The target was the STAS/SEC14 domain-containing protein from Reyranella sp. CPCC 100927.

Target sequence: MPIKWSVDHNARLVRVLATGAPTTADYAEMIAAIQAEGTVGYRSIIVSRGLSNVPAGDFAAWAETAAARANTAVSGGQIALVPSSDAGREIGAYFIKRLRGRRPCAVFDNVADALAWLGLPPDTPTDPD

Starting binder sequence: MSEKEKAKKKLYKAAFKLAKKLKKDKESEKEAKEFAKFIVKQYKKNNGKISNEAIAAVIIFLR

Backbone model:
Amino acid sequence: MPIKWSVDHNARLVRVLATGAPTTADYAEMIAAIQAEGTVGYRSIIVSRGLSNVPAGDFAAWAETAAARANTAVSGGQIALVPSSDAGREIGAYFIKRLRGRRPCAVFDNVADALAWLGLPPDTPTDPD
Amino acid sequence: MSEKEKAKKKLYKAAFKLAKKLKKDKESEKEAKEFAKFIVKQYKKNNGKISNEAIAAVIIFLR
Repeated sequence: MPIKWSVDHNARLVRVLATGAPTTADYAEMIAAIQAEGTVGYRSIIVSRGLSNVPAGDFAAWAETAAARANTAVSGGQIALVPSSDAGREIGAYFIKRLRGRRPCAVFDNVADALAWLGLPPDTPTDPD
Repeated sequence: MSEKEKAKKKLYKAAFKLAKKLKKDKESEKEAKEFAKFIVKQYKKNNGKISNEAIAAVIIFLR
């Protein structure tokens, strides 16, 4: 499965692991499942591992969908992104610049720094398995 | 217009529109142009492809 997630209701934490080449349908399934569990206000850690490049059309479709939903985005807790590549960190930095006024979010080089920023213990599990 | 140029224009417009929606302030149009140019630059550098992490970053917004 190219995208895995878990919801930790005790820690109020959503864990996401994205690998390979998740499709727009994979991401939509994840969001619907996470929303169905009642995660408003939860912190999130999103780890990318070995993601591949995708056709520009997939990005454009997601960008248009996201723009259409922008005013309904869930206000909530911190979002920590741990990308797998320099390109991913660059893209993440652009989104962080745009999002910081709406929601606390940041990009990290490693899981340990992300956990510290989230105010979570360094031994917090981040793998959704 | 070639298929590559059509794809670049569509990509630019989508990235610009998203960036404008994410933050509304005095610098919003300038920053959205910078983001859209960056995304087109990634497309050109990667042989018509974008890092899948661009999609992951959009997911942050939807979550």

All structures, and all gains and losses in binding, were computed rather than measured.

Round 1 made the substitutions A14->Y/F38->K/I50->F in the starting binder, which served as the parent. A14 had touched target A60, F38 had rested against target E90, I91 and Y94, and I50, in the binder's strand, had contacted target A56 and shared a backbone hydrogen bond with target V54. Predicted affinity decreased. The variant could not be placed reliably on the target, so crowding by the new rings and the loss of an aromatic contact at 38 were only possible explanations.

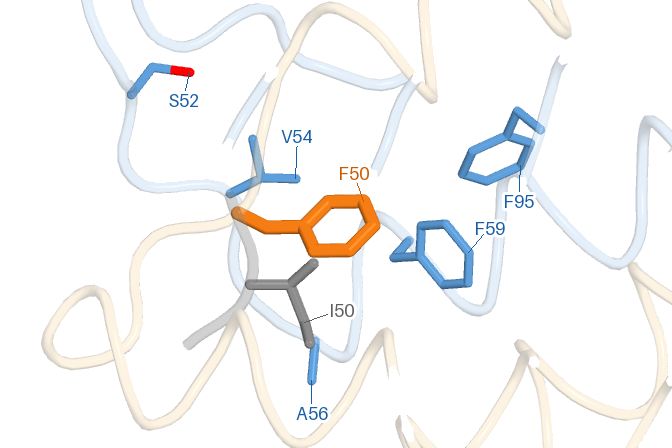
I50->F near target V54, A56 and F59, with the old side chain in gray, the new one in orange and target residues in blue. The close-ups each come from a single predicted structure, whose polar contacts are dashed; the description keeps to bonds found in a majority of the models.

Round 2 tried A14->S/L18->N/I60->L. In the binder's first helix, A14 had met target A60 and L18 had covered target A63, A66, A67 and F95; in its third, I60 had reached target I79 and L81. The result was a large predicted loss, with no dependable binding mode. Polar serine and asparagine may have been poor partners for a nonpolar stretch of target helix.

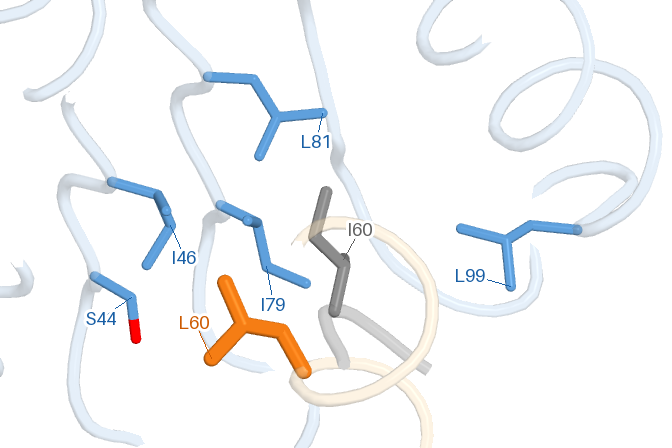
I60->L with target I46, I79 and L81.

Round 3 introduced I59->K/F61->K in the third helix. I59 had lain against target Y27, M30, I31 and W62, and F61 against target A66, A70, A73, L99 and R102. The pair was computed to be unfavorable, and its position on the target was uncertain. Burying lysines among hydrophobic residues would probably cost them their hydration with little in return.

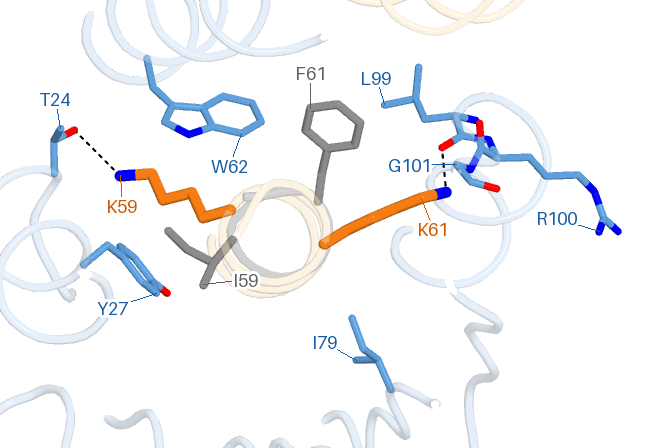
I59->K/F61->K with target Y27, W62, I79 and L99.

Round 4 combined K23->W/N52->M/L62->M. Loop residue K23 had contacted target R98, N52 had touched target L51 and V54 and bonded backbone to backbone with target S52, and L62 had sat among target I31, W62, A66 and R69. The variant scored below the parent in predicted binding. W23 reached target F95 and R98, and M52 met target P22, V54 and W62, but the bond to S52 disappeared and M62 touched only target A70. These losses may have outweighed the added nonpolar contact.

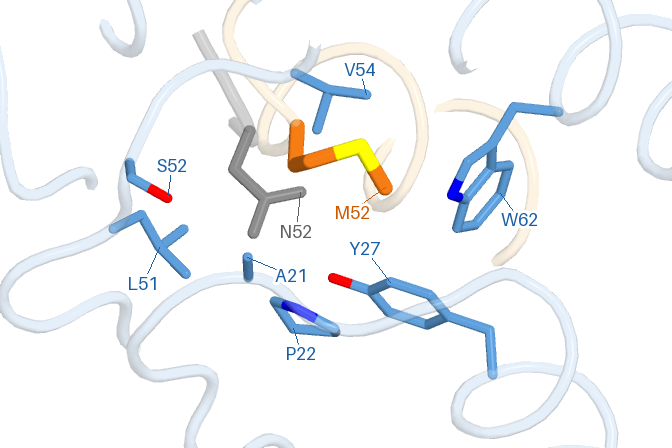
N52->M with target P22, S52, V54 and W62.

In round 5 the substitutions were E31->Q/F35->W/I50->L. On the second helix, E31 had formed a salt bridge with target R98 and F35 had leaned on target Y94 and F95, while I50 had paired with target V54. Predicted affinity fell sharply, and no trustworthy complex emerged. Glutamine could not form the salt bridge, and tryptophan may have been too bulky, but neither effect was isolated.

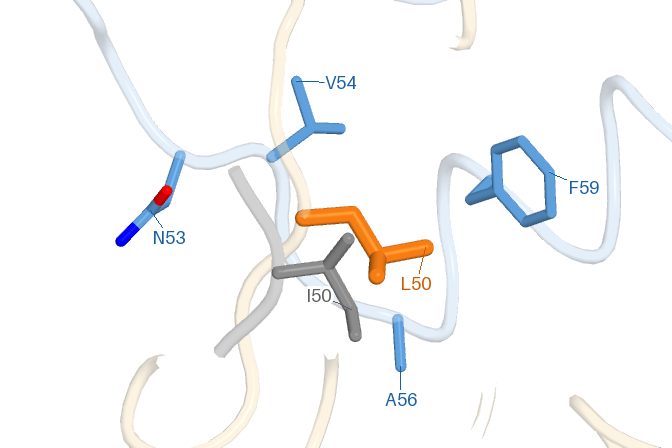
I50->L with target V54, A56 and F59.

Round 6 tested L18->V/E31->Y/A54->R. L18 had lain along the target helix bearing A63, A66 and A67, E31 had paired with target R98, and A54 had been tucked against target F59 and I91. The set was computed to be strongly unfavorable. Without a reliable model of the complex, one plausible reading was that long, charged arginine did not fit the hydrophobic space alanine had occupied.

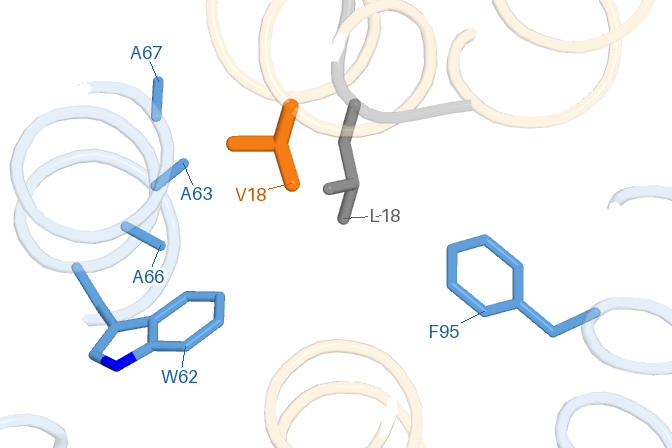
L18->V with target A63, A66, A67 and F95.

Round 7 paired F38->L/K49->E. F38 had spanned target E90, I91 and Y94, and strand residue K49 had touched target N53 and V54. A predicted loss followed. E49 kept both neighbors, whereas L38 no longer reached target Y94, and the backbone hydrogen bond from binder S51 to target N53 vanished. Losing the contact between aromatic rings was a likely cost, though the charge reversal may also have mattered.

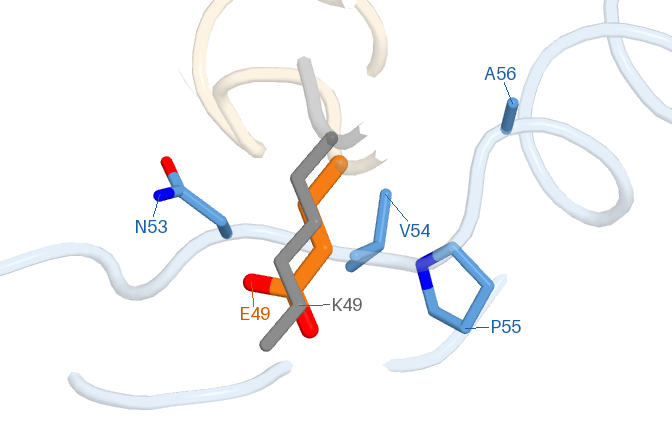
K49->E with target N53, V54 and P55.

Round 8 examined I55->F/F61->Y in the third helix. I55 had contacted target Y27 and W62, and F61 a patch including target A66, A70 and L99. Predicted affinity was essentially unchanged, and the parent was retained. F55 spread onto target T24, V54, D58 and F59, while Y61 hydrogen-bonded to the backbone of target F95, L99 and R100. Binder A19 and K21, however, lost their bonds to target R98 and R102, so gains and losses may have canceled.

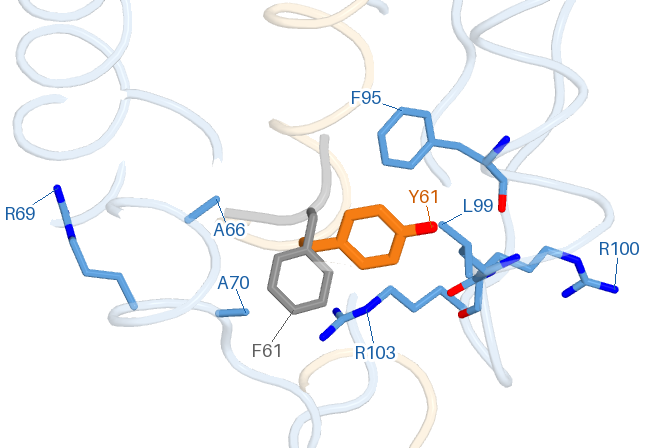
F61->Y with target F95, L99, R100 and R103.

Round 9 brought in K49->L/A56->L/R63->L. K49 had touched target N53 and V54, and binder A56 had only grazed target Y27 and S48. The terminal R63 had hydrogen-bonded to target Y42, S44 and R103, while lying close to the positive charge of that arginine. This gave a large predicted gain, and the variant became the parent. L49 kept the same partners, L56 reached target A18, Y27, I46 and L51, and L63 settled against target I31, I34 and I46, with a backbone bond to target S75. Filling hydrophobic space and relieving charge repulsion probably both helped, although no single leucine could be credited.

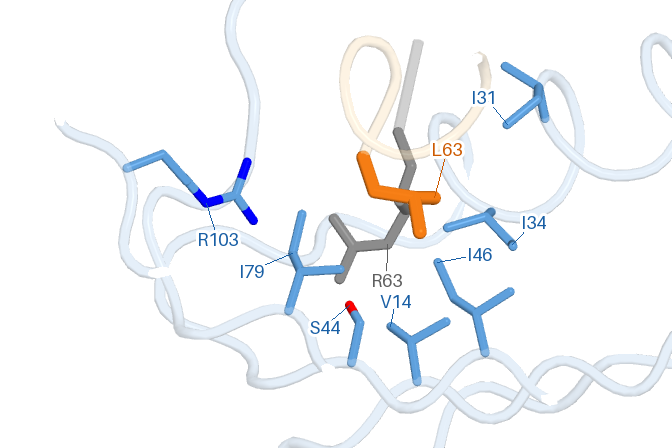
R63->L with target I31, I34, I46 and R103.

Round 10 applied E31->D/L56->Q/L62->M to the new parent. E31 had held its salt bridge to target R98, L56 had occupied the space by target A18, Y27, I46 and L51, and L62 had contacted target I31, W62, A66 and R69. The variant scored far below the parent in predicted binding. The shorter D31 hardly reached R98, and Q56 gained a hydrogen bond to target S48 but gave up A18 and I46. M62 preserved its contacts, which made the broken salt bridge and the polar group at 56 the likelier causes.

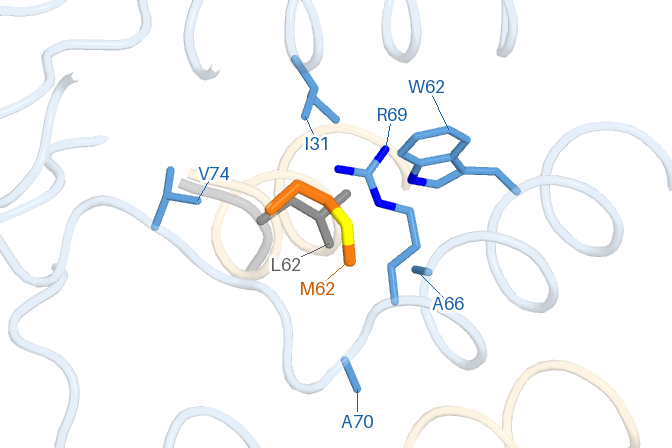
L62->M with target I31, W62, A66 and R69.

Round 11 changed K45->I/S51->P/A54->E. K45 had formed a salt bridge with target E90, S51 had brushed target S52, N53 and I91, and A54 had adjoined target F59 and I91. Computed affinity declined. I45 made no stable contact, P51 touched target I91, and E54 remained beside F59 and I91. The design had thus exchanged a salt bridge for a charge in nonpolar surroundings, probably a poor trade.

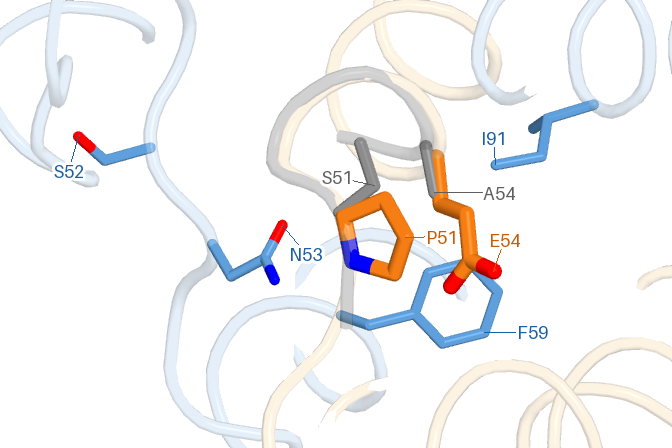
S51->P/A54->E with target S52, N53, F59 and I91.

Round 12 involved A7->P/L63->E. A7, in the first helix, had no lasting contact with the target, while L63 had nestled against target I31, I34 and I46. The pair was computed to be unfavorable. E63 hydrogen-bonded to target S44, as arginine once had, and abandoned the isoleucines. This suggested that the site preferred a hydrophobic side chain to either charge, although P7, still making no steady contact, may have disturbed its helix.

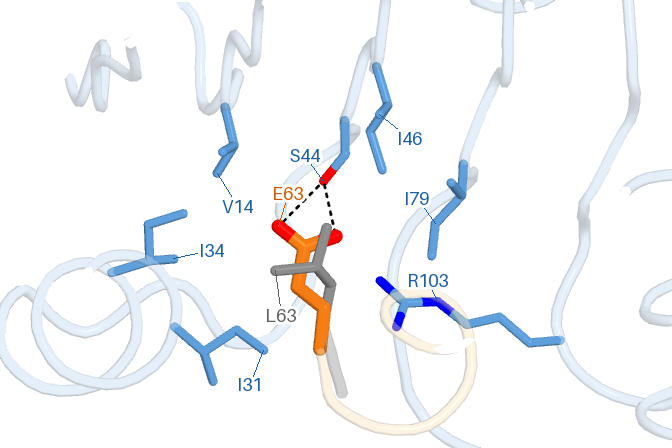
L63->E with target I31, I34, S44 and I46.

Round 13 substituted F38->Q/N52->V/L62->M. F38 had covered target E90, I91 and Y94, N52 had hydrogen-bonded to target Y27 and the backbone of target P22, and L62 had rested by target I31 and W62. The outcome was a predicted loss. Q38 retained only Y94, and V52 kept a backbone bond to target S52 but lacked the amide needed for the other bonds. M62 held its nonpolar contacts, so the changes at 38 and 52 seemed more likely to be responsible.

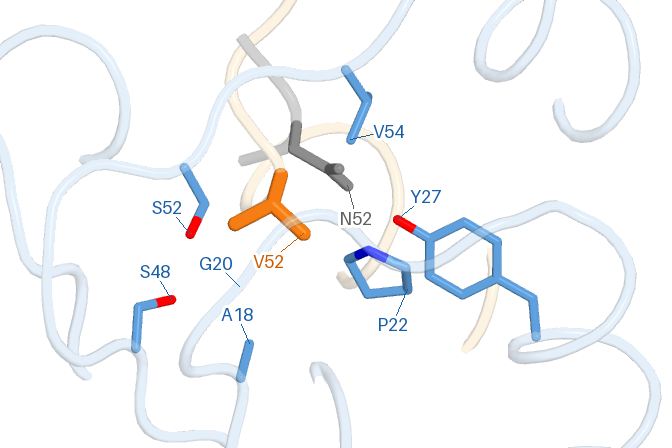
N52->V with target P22, Y27 and S52.

Round 14 grouped I50->V/F61->Y/L62->Q. I50 had paired with target V54 and touched target F59, F61 had met target F95, L99 and R100, and L62 had contacted target I31, W62, A66 and R69. Predicted affinity decreased steeply. V50 kept the strand pairing, but Y61 touched only L99, and Q62 lost W62 and A66 while hydrogen-bonding to R69. Since tyrosine at 61 had been part of a neutral pair in round 8, the polar Q62 was the stronger suspect, though the parents differed.

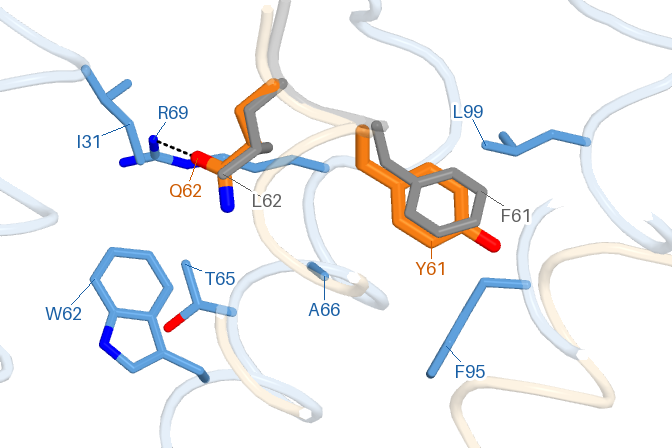
F61->Y/L62->Q with target I31, W62, R69 and L99.

Round 15 tried Q42->R/I55->F. Q42, on the second helix, had touched target I91, and I55 had lain against target Y27, D58, F59 and W62. A large predicted loss resulted. R42 formed a salt bridge with target E90 and F55 added target V54, yet binder E34 and F35 lost their backbone bonds to target Y94. The new contacts did not explain the decline; a shift of the second helix may have contributed.

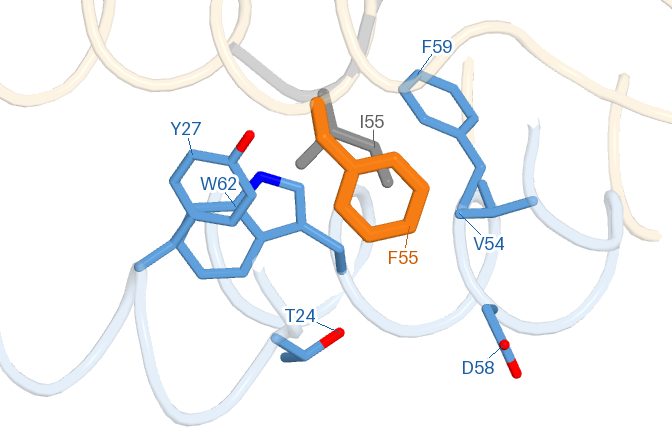
I55->F with target Y27, V54, F59 and W62.

Round 16 made L11->F/F35->Q/A57->T, with a substitution in each helix. L11 had contacted target A56 and F59, F35 target Y94, F95 and L99, and A57 target F95. The combination was computed to be highly unfavorable. F11 kept its partners, T57 added target I91 and G92, and Q35 hydrogen-bonded to target R98 but lost L99. A polar amide was probably a weak replacement for a ring in this aromatic patch, and threonine may have crowded the third helix.

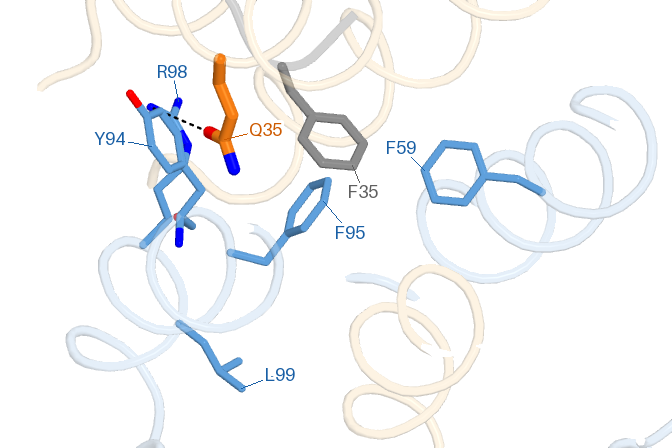
F35->Q with target Y94, F95, R98 and L99.

Round 17 tested A14->V/E34->W/I39->V. A14 had touched target A60, E34 had made a backbone hydrogen bond to target Y94, and I39 had met target F59. The variant scored below the parent in computed binding. V14 extended to target A63 and E64, V39 kept F59, and W34 leaned on Y94. Binder F35 and F38 meanwhile lost interactions with Y94, suggesting that the added bulk had unsettled neighboring contacts.

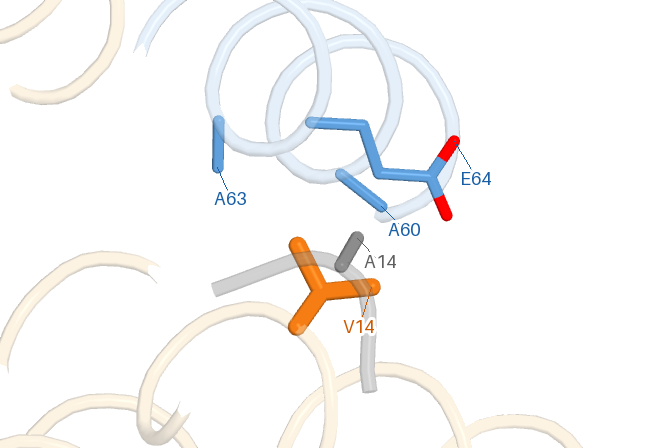
A14->V with target A60, A63 and E64.

Round 18 introduced I59->A/I60->V in the third helix. I59 had contacted target M30, I31 and I46, and I60 target I79 and I96, with a backbone bond to target R100. Predicted affinity increased, and this variant became the parent. A59 now faced target Y27 and W62, V60 met target I46 and I79, and binder N52 gained a hydrogen bond to target S52. Smaller nonpolar side chains may have let the helix seat better once leucines occupied 56 and 63.

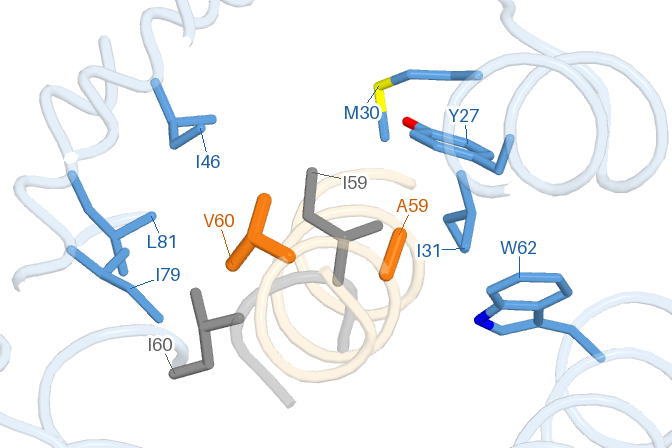
I59->A/I60->V with target Y27, I46, W62 and I79.

Round 19 combined K23->F/I55->F/L62->I. K23 had only skimmed target R98 and L99, I55 had contacted target T24, Y27, V54 and W62, and L62 target I31, W62 and A66. The result was a predicted loss. F23 reached target R98 and R102, F55 exchanged T24 for target D58 and F59, and I62 exchanged W62 for target A70. Branching nearer the backbone may have kept isoleucine from reaching W62, though the substitutions could not be separated.

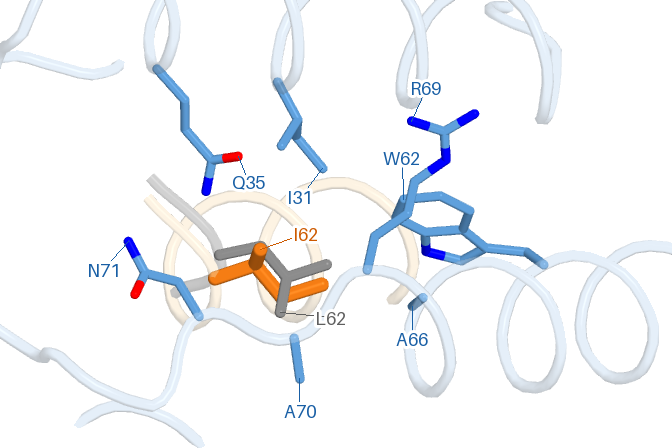
L62->I with target I31, W62, A66 and A70.

The best design was therefore that of round 18, carrying K49->L/A56->L/I59->A/I60->V/R63->L. It scored far above the starting binder in predicted affinity, and its interface was modeled with confidence.

Final binder sequence: MSEKEKAKKKLYKAAFKLAKKLKKDKESEKEAKEFAKFIVKQYKKNNGLISNEAILAVAVFLL

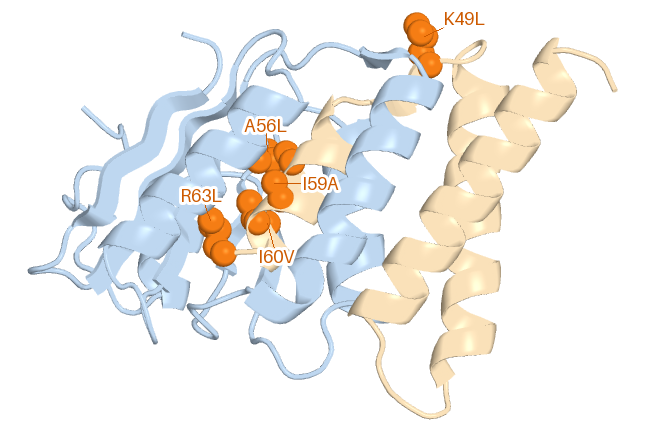
The final complex, with the target in pale blue, the binder in pale orange and the side chains that differ from the start as orange spheres.

The predictions favored a binder whose third helix presented a fitted hydrophobic surface: leucine at 56 against target A18, Y27 and I46, leucine at 62 against target I31, W62 and A66, and leucine at 63 against target I31 and I34. Between and beside these, they favored small nonpolar residues at 54, 57, 59 and 60, with I55 against target Y27 and W62 and F61 against target F95. On the other helices, L11 and L18 covered the target helix from A56 to A67, while aromatic F35 and F38 flanked target Y94.

The favored polar interactions were specific: salt bridges from binder E31 to target R98 and from binder K45 to target E90, hydrogen bonds from binder N52 to target P22, Y27 and S52, and backbone pairing of binder I50 with target V54, next to binder L49. Because substitutions came in groups, these preferences remained inferences. The predictions argued against charged or polar side chains at the hydrophobic positions, against weakening the salt bridges, and against adding bulk simply to touch more of the target.